Biochemist: The target is small ribosomal subunit protein bS6 from Candidatus Paceibacterota.

Its sequence is: MSLKILPKKEIRAYELTLLLPANLTSDELETARGELRELLKKHQATITEEADWGRKYLAYTIKHTGTRHNEANYLHWIVSTAPKQIAKLEFELHNAPRVIRHLLVVAEPKKNPAPTPTEEKQAV

The starting minibinder is: SIENIQKKIRKKMIKILEKMKKIIKKSKRSKEEIEEDLKVIEEIIEKIKNKEEPDKTQLQDLSIIVYNIGDPELRKLWREFLMHLPPQ

A model of the two together, with the target as the first chain:
């Protein structure tokens, strides 16, 4: 019997902040959101929280594809997926034509481990 | 002007980071851990003062601090900070 190495199937939570062009129409913004949801689904990423933070002025002017942006539409999603998907997601988000910028960082859930009951009982 | 608007946003971002520092100073982490955490935030504040964007490593480090401490007010401030920050 060959030893089967357990796959890296642990699921972690991530914060995904997305900036989309401010000049998108309502229809274009909805289309972009749908495309991003499909991209996440393709990578087994489940959106557990969605927020639309609206159109906001940026703290810095951003150049993207030769265009200068002083405003953007902000989306902020909490997504759950396997860590192995993150590099693929980063690559695809970087190449998504309507994503000016994205930030994808680990958002760890609460750490309430139950260590072996009798062995360790230290306050942190 | 757009420059004035952006300057006001950067000042707000710094104010949020200063509030985060106060919470970190009161956390139950060791003195050494607190000093390291504060250094991360101070470097981000310095970049913003110089009209520079924090890089992804700095933002990842700050997120780790926020979630490791687990203080609800700290997480709220982190979300407010993100609302003003262009992602990398």
């Amino acid at each position: 019997m060959s030893l089967k190495i357990l796959p890296k199937k642990e699921i972690r939570a991530y914060e995904l902040t997305l900036l989309l062009p401010a000049n998108l129409t309502s229809d274009e913004l909805e289309t972009a959101r749908g495309e991003l949801r499909e991209l996440l689904k393709k990578h087994q990423a489940t959106i557990t929280e969605e927020a639309d933070w609206g159109r906001k002025y940026l703290a810095y002017t951003i150049k993207h594809t030769g265009t200068r942006h002083n405003e953007a539409n902000y989306l902020h999603w909490i997504v759950s997926t396997a860590p192995k998907q993150i590099a693929k997601l980063e690559f695809e988000l970087h190449n998504a034509p309507r994503v000016i910028r994205h930030l994808l960082v680990v958002a760890e859930p609460k750490k309430n481990p139950a260590p072996t009951p009798t062995e360790e009982k230290q306050a942190v | 002007s757009i420059e004035n608007i952006q300057k006001k946003i950067r000042k707000k971002m710094i104010k949020i980071l200063e509030k985060m520092k106060k919470i970190i100073k009161k956390s139950k982490r060791s003195k050494e851990e607190i000093e390291e955490d504060l250094k991360v935030i101070e470097e981000i504040i310095e970049k913003i003062k110089n009209k520079e964007e924090p890089d992804k490593t700095q933002l990842q480090d700050l997120s780790i601090i926020v979630y490791n401490i687990g203080d609800p007010e700290l997480r709220k401030l982190w979300r407010e900070f993100l609302m003003h920050l262009p992602p990398q």

Structural biologist: All the structures and binding outcomes here are computed predictions, not measurements.

Biochemist: What happens on changing the binder's leucine 85 to proline?

Structural biologist: Predicted affinity is essentially unchanged, so the starting design remains the running best. The backbone of Leu85, in a loop, hydrogen-bonds to target Tyr74, whereas proline finds no lasting partner. The binder shifts, gaining some contacts and losing others.

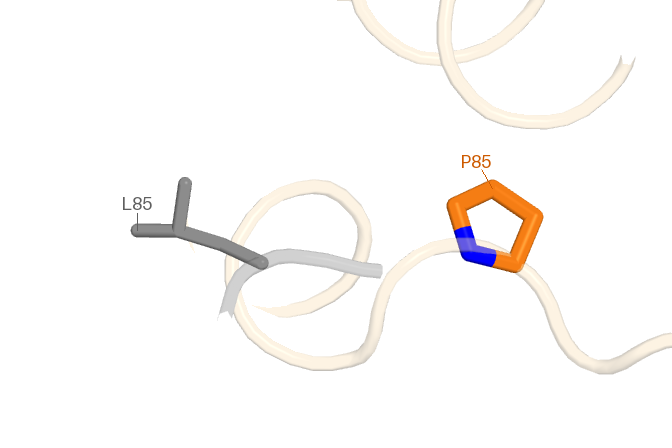
Leucine 85 to proline, with the old binder overlaid on the new pose: the old side chain is gray, the new orange, and target residues, blue elsewhere, are too distant to appear. These views use one predicted model apiece and draw its polar contacts as dashes; the text follows the consensus of the predictions, so the two can differ.

Biochemist: And glutamine 6 to isoleucine, in helix 1?

Structural biologist: That variant comes out far behind in the prediction. Gln6 lies against target Ala59 and Tyr60 and hydrogen-bonds to Thr61. Isoleucine keeps only the Ala59 contact, suggesting that this target loop needs glutamine's reach and polar tip.

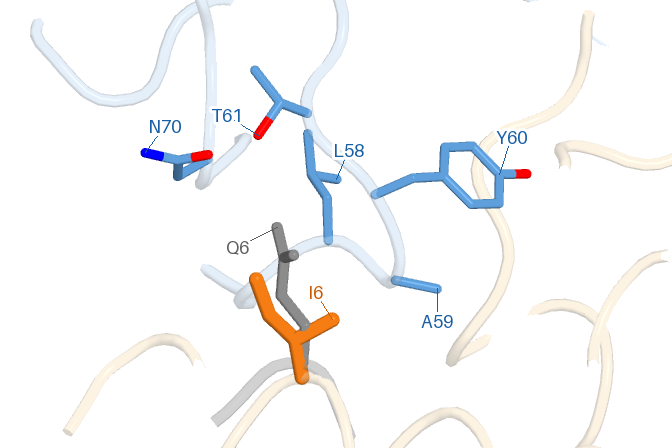
Glutamine 6 to isoleucine, beside target Ala59, Tyr60 and Thr61.

Biochemist: What about leucine 59 to methionine, in helix 3?

Structural biologist: Predicted affinity rises, and this becomes the running best. Both side chains rest against target Leu103, but the binder's helix 4 gains contacts: Trp78 with target Glu15, Arg79 with target Trp53, and Met83 with target Lys56. Flexible methionine may let that helix settle more closely.

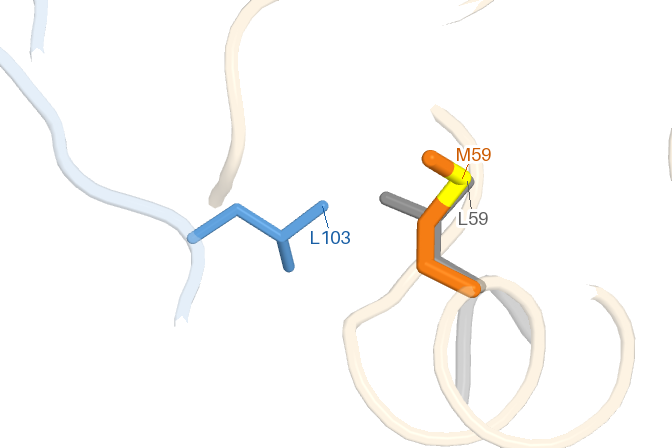
Leucine 59 to methionine, beside target Leu103.

Biochemist: How does serine 63 to threonine fare, on the same helix?

Structural biologist: It is computed to be unfavorable. Threonine preserves the contact with target Val105 but loses serine's hydrogen bond to the backbone of target Val106. Its extra methyl group may turn the hydroxyl away from that strand.

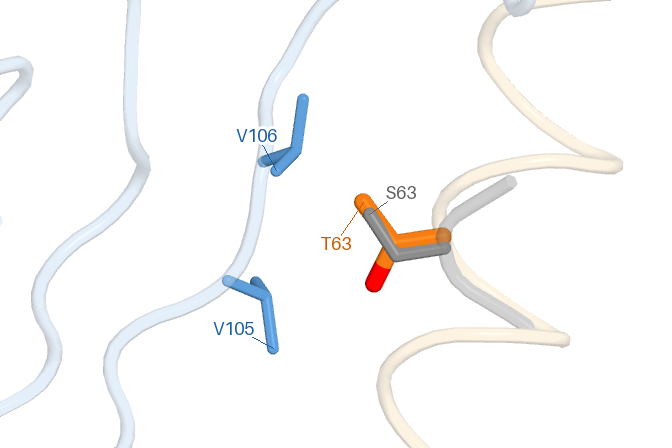
Serine 63 to threonine, with target Val105 and Val106.

Biochemist: And methionine 83 to glutamine, in helix 4?

Structural biologist: It ties with the running best in the prediction, so methionine stays. Glutamine keeps the contacts with target Trp53 and Lys56 and adds a hydrogen bond to that lysine, perhaps merely replacing one to water.

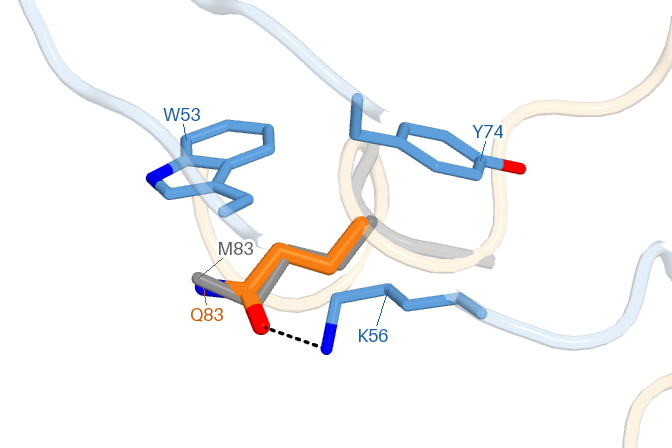
Methionine 83 to glutamine, near target Trp53 and Lys56.

Biochemist: What about the binder's own lysine 56 to tyrosine?

Structural biologist: Predicted affinity holds steady. This helix 3 lysine forms a salt bridge with target Glu90. Tyrosine hydrogen-bonds to the target's Glu90 and Leu104 backbone, and lies against its His102 and Leu103. However, binder Ser63 and Tyr67 lose hydrogen bonds, which may cancel the gains.

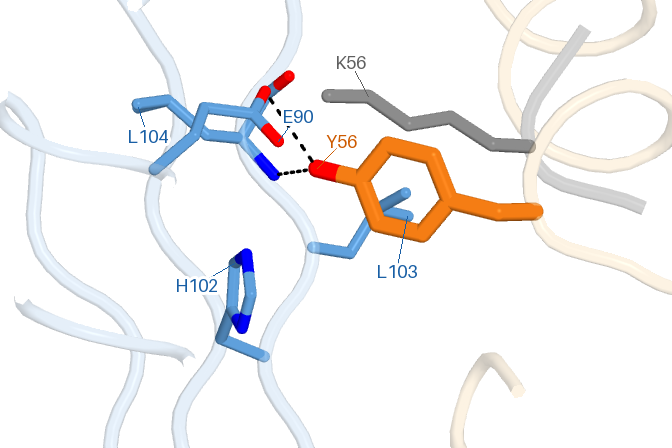
Lysine 56 to tyrosine, among target Glu90, His102, Leu103 and Leu104.

Biochemist: Further along that helix, what does tyrosine 67 to phenylalanine do?

Structural biologist: It is expected to reduce affinity. Tyr67 hydrogen-bonds to target Glu15 and nestles against the target's Ala107, Glu108 and Pro109. Phenylalanine retains only Glu108, and binder Asn68 loses its bond to the backbone of target Lys110. The hydroxyl probably helps hold the ring in place.

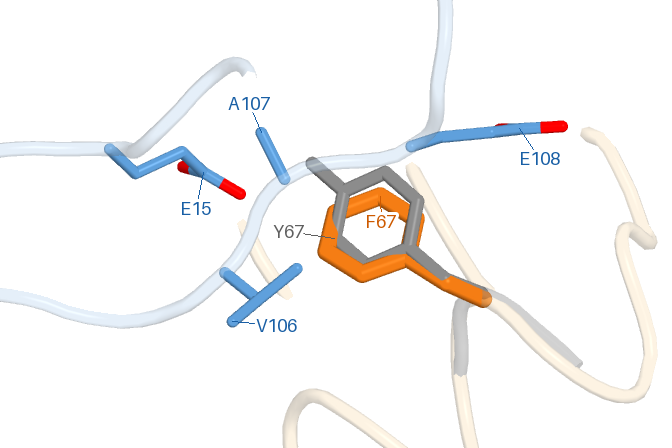
Tyrosine 67 to phenylalanine, overlaid on the new pose, with target Glu15, Ala107 and Glu108.

Biochemist: And glutamine 60 to serine?

Structural biologist: The prediction hardly moves. From helix 3, Gln60 contacts target Val105 and Val106 and hydrogen-bonds to the latter's backbone, while serine only grazes Val105. The contacts don't explain why that loss is tolerated.

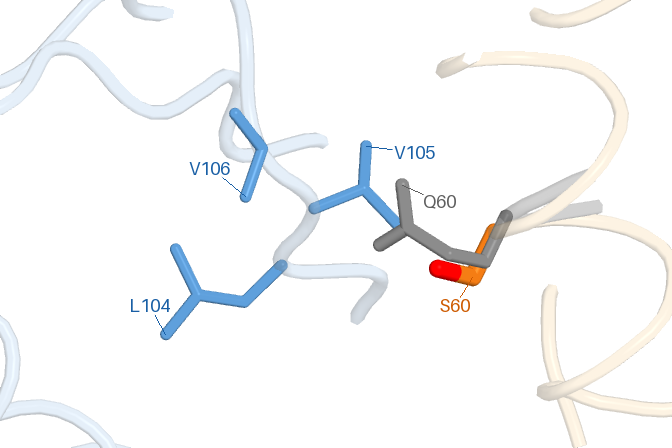
Glutamine 60 to serine, beside target Val105 and Val106.

Biochemist: How about glutamate 53 to aspartate, in the loop before helix 3?

Structural biologist: Predicted affinity falls. In the running best, Glu53 leans on target Tyr60. Aspartate adds hydrogen bonds to it and a salt bridge with target Arg101, but binder Arg10 loses contact with target Tyr60, as does binder Met83 with target Lys56. There are other gains too, so the contacts offer no clear explanation.

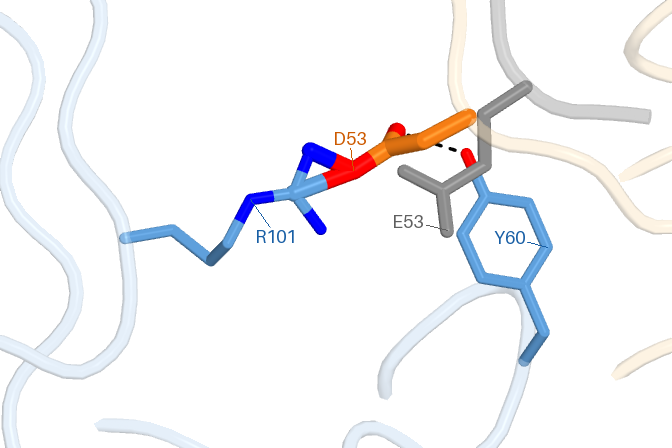
Glutamate 53 to aspartate, with target Tyr60 and Arg101.

Biochemist: What comes of glutamine 88 to aspartate?

Structural biologist: It is computed to be neutral. Either residue, at the binder's C-terminus, only brushes target Arg101, and the added negative charge yields no salt bridge.

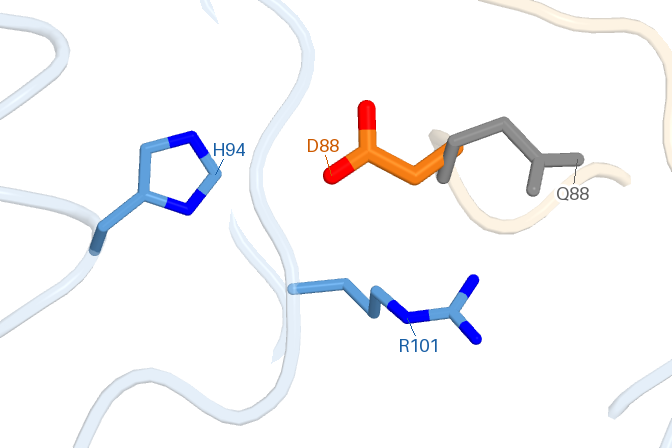
Glutamine 88 to aspartate, near target His94 and Arg101.

Biochemist: And isoleucine 9 to glutamate, in helix 1?

Structural biologist: Predicted affinity stays about level. Ile9 touches target Tyr57 and Ala59, while glutamate keeps only Ala59. Gains elsewhere, including a salt bridge from binder Arg79 to target Glu49, may offset the lost hydrophobic contact.

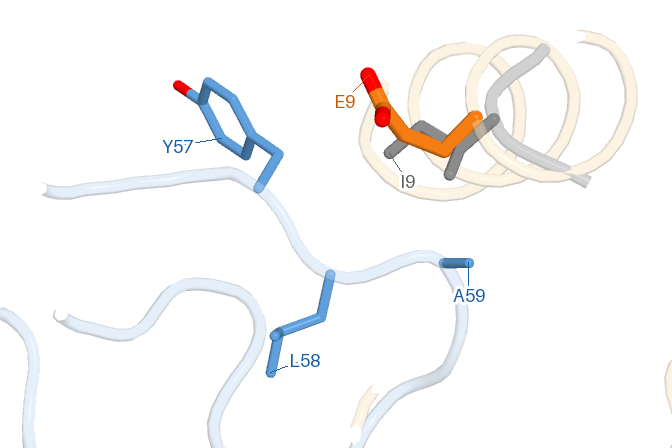
Isoleucine 9 to glutamate, beside target Tyr57 and Ala59.

Biochemist: What does tyrosine 67 to arginine do?

Structural biologist: It comes out even in the prediction, so tyrosine stays. Arginine loses the bond to target Glu15 and approaches the similarly charged target Arg12, yet lies along the target's Val106, Glu108 and Pro109. That bond therefore seems dispensable if the side chain keeps broader contact here than phenylalanine does.

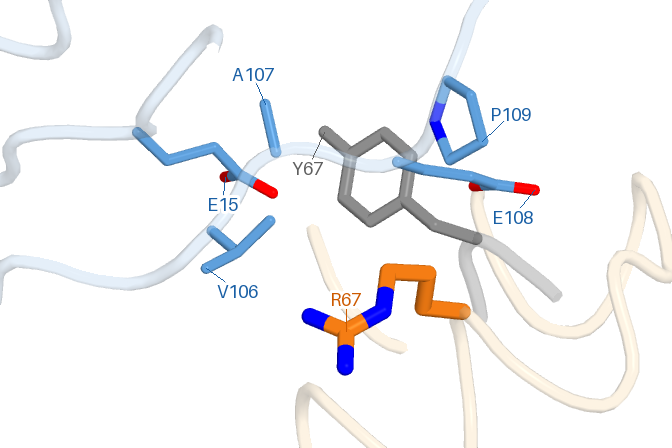
Tyrosine 67 to arginine, with target Glu15, Val106, Glu108 and Pro109.

Biochemist: And the binder's lysine 56 to isoleucine?

Structural biologist: No real change in affinity is expected. The salt bridge with target Glu90 disappears, and isoleucine scarcely reaches target Leu103. Together with the tyrosine variant, this suggests that the bridge contributes little.

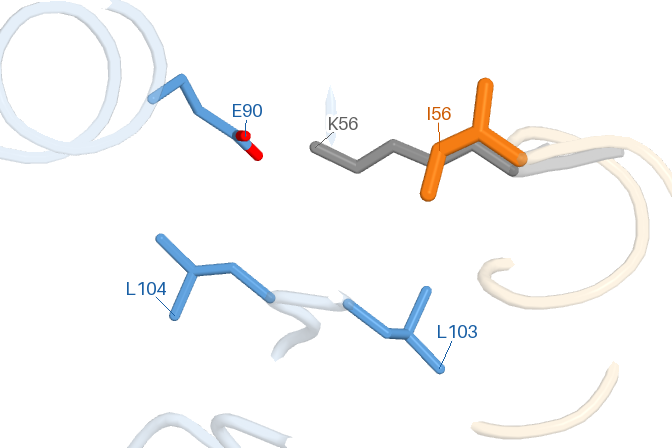
Lysine 56 to isoleucine, near target Glu90 and Leu103.

Biochemist: How about isoleucine 64 to tyrosine, in helix 3?

Structural biologist: This variant comes out ahead in the prediction and becomes the running best, with Met59 retained. Ile64 only skims target Lys110, whereas tyrosine settles against both that residue and target Val106. The larger ring plausibly spans a gap, covering nonpolar surface beyond isoleucine's reach.

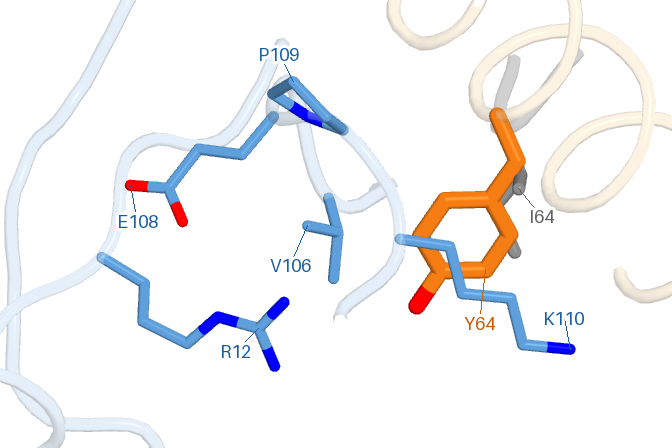
Isoleucine 64 to tyrosine, with target Val106 and Lys110.

Biochemist: On that background, what does methionine 83 to glutamine do?

Structural biologist: Again, predicted affinity is about the same, and methionine stays. Glutamine preserves the contacts with target Trp53 and Lys56, and its added hydrogen bond to the lysine brings no evident benefit.

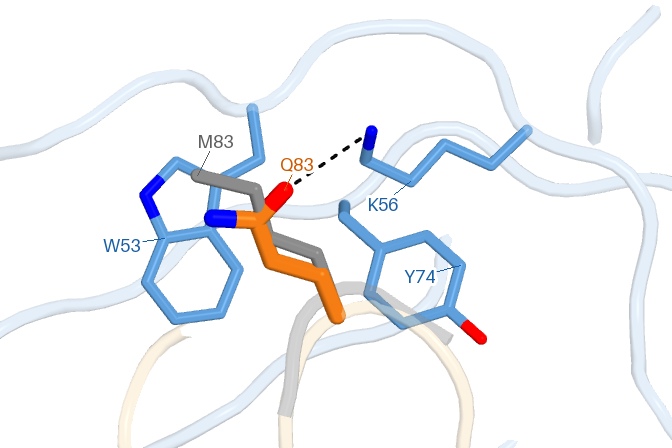
Methionine 83 to glutamine, beside target Trp53, Lys56 and Tyr74.

Biochemist: And arginine 79 to alanine, in helix 4?

Structural biologist: The substitution is computed to make little difference. Arg79 forms a salt bridge with target Glu15 and lies against target Trp53 and His76, while alanine keeps just a faint touch on Trp53. Those interactions may barely repay the cost of immobilizing and desolvating arginine.

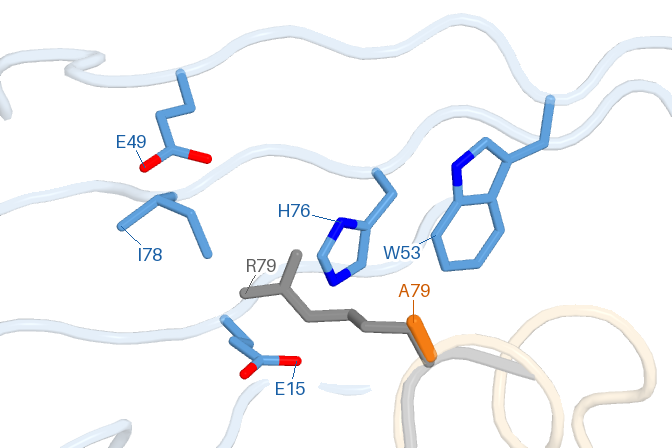
Arginine 79 to alanine, near target Glu15, Trp53 and His76.

Biochemist: What about glutamate 53 to asparagine?

Structural biologist: It draws level in the prediction, so glutamate stays. In this running best, Glu53 contacts target Tyr60 and forms a salt bridge with target Arg101. Asparagine keeps only Tyr60. Since it is about aspartate's size, shortening alone seems not to explain aspartate's setback.

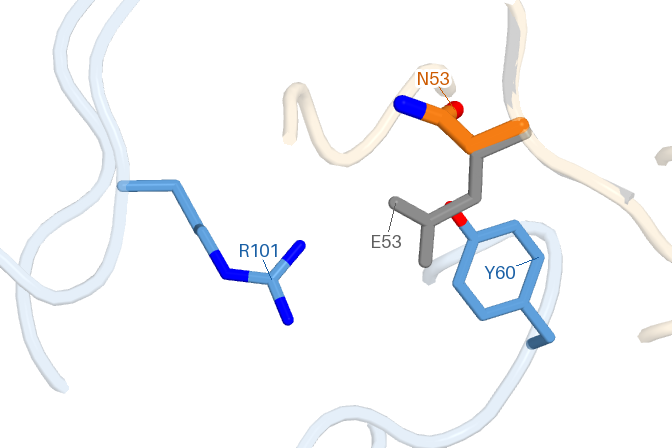
Glutamate 53 to asparagine, with target Tyr60 and Arg101.

Biochemist: Which design is best overall?

Structural biologist: The one combining leucine 59 to methionine with isoleucine 64 to tyrosine. Its predicted affinity is higher than the starting design's, and its interface is modelled with confidence.

Its sequence is: SIENIQKKIRKKMIKILEKMKKIIKKSKRSKEEIEEDLKVIEEIIEKIKNKEEPDKTQMQDLSYIVYNIGDPELRKLWREFLMHLPPQ

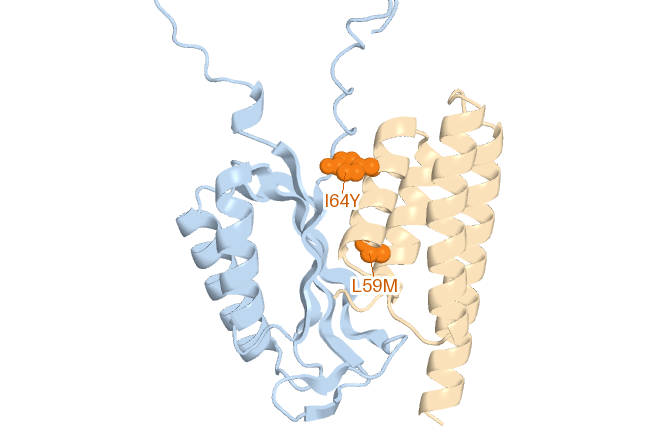
The whole final complex, with the target pale blue, the binder pale orange, and binder Met59 and Tyr64 as orange spheres.

Biochemist: So what does this target want from a binder?

Structural biologist: The predictions favor a close fit between helix 3 and the target stretch from Leu103 to Lys110. On the binder, that means flexible, hydrophobic methionine at 59, small, polar serine at 63 and a large aromatic at 64. Position 67 accepts tyrosine or arginine, both long with polar ends. In helix 1, glutamine at 6 is strongly favored over isoleucine for meeting the target loop around Thr61.

Binder Trp78, Leu82 and Pro87 also line the modelled interface, meeting target Glu15, Trp53 and Leu19 respectively, though no variant tests them. Binder positions 9, 56, 60, 79, 83, 85 and 88 tolerate the substitutions tried.

The predictions argue against isoleucine at 6, threonine at 63, phenylalanine at 67 and aspartate at 53. They favor improving the packing around helix 3 while keeping binder Gln6, over simply adding hydrogen bonds or salt bridges.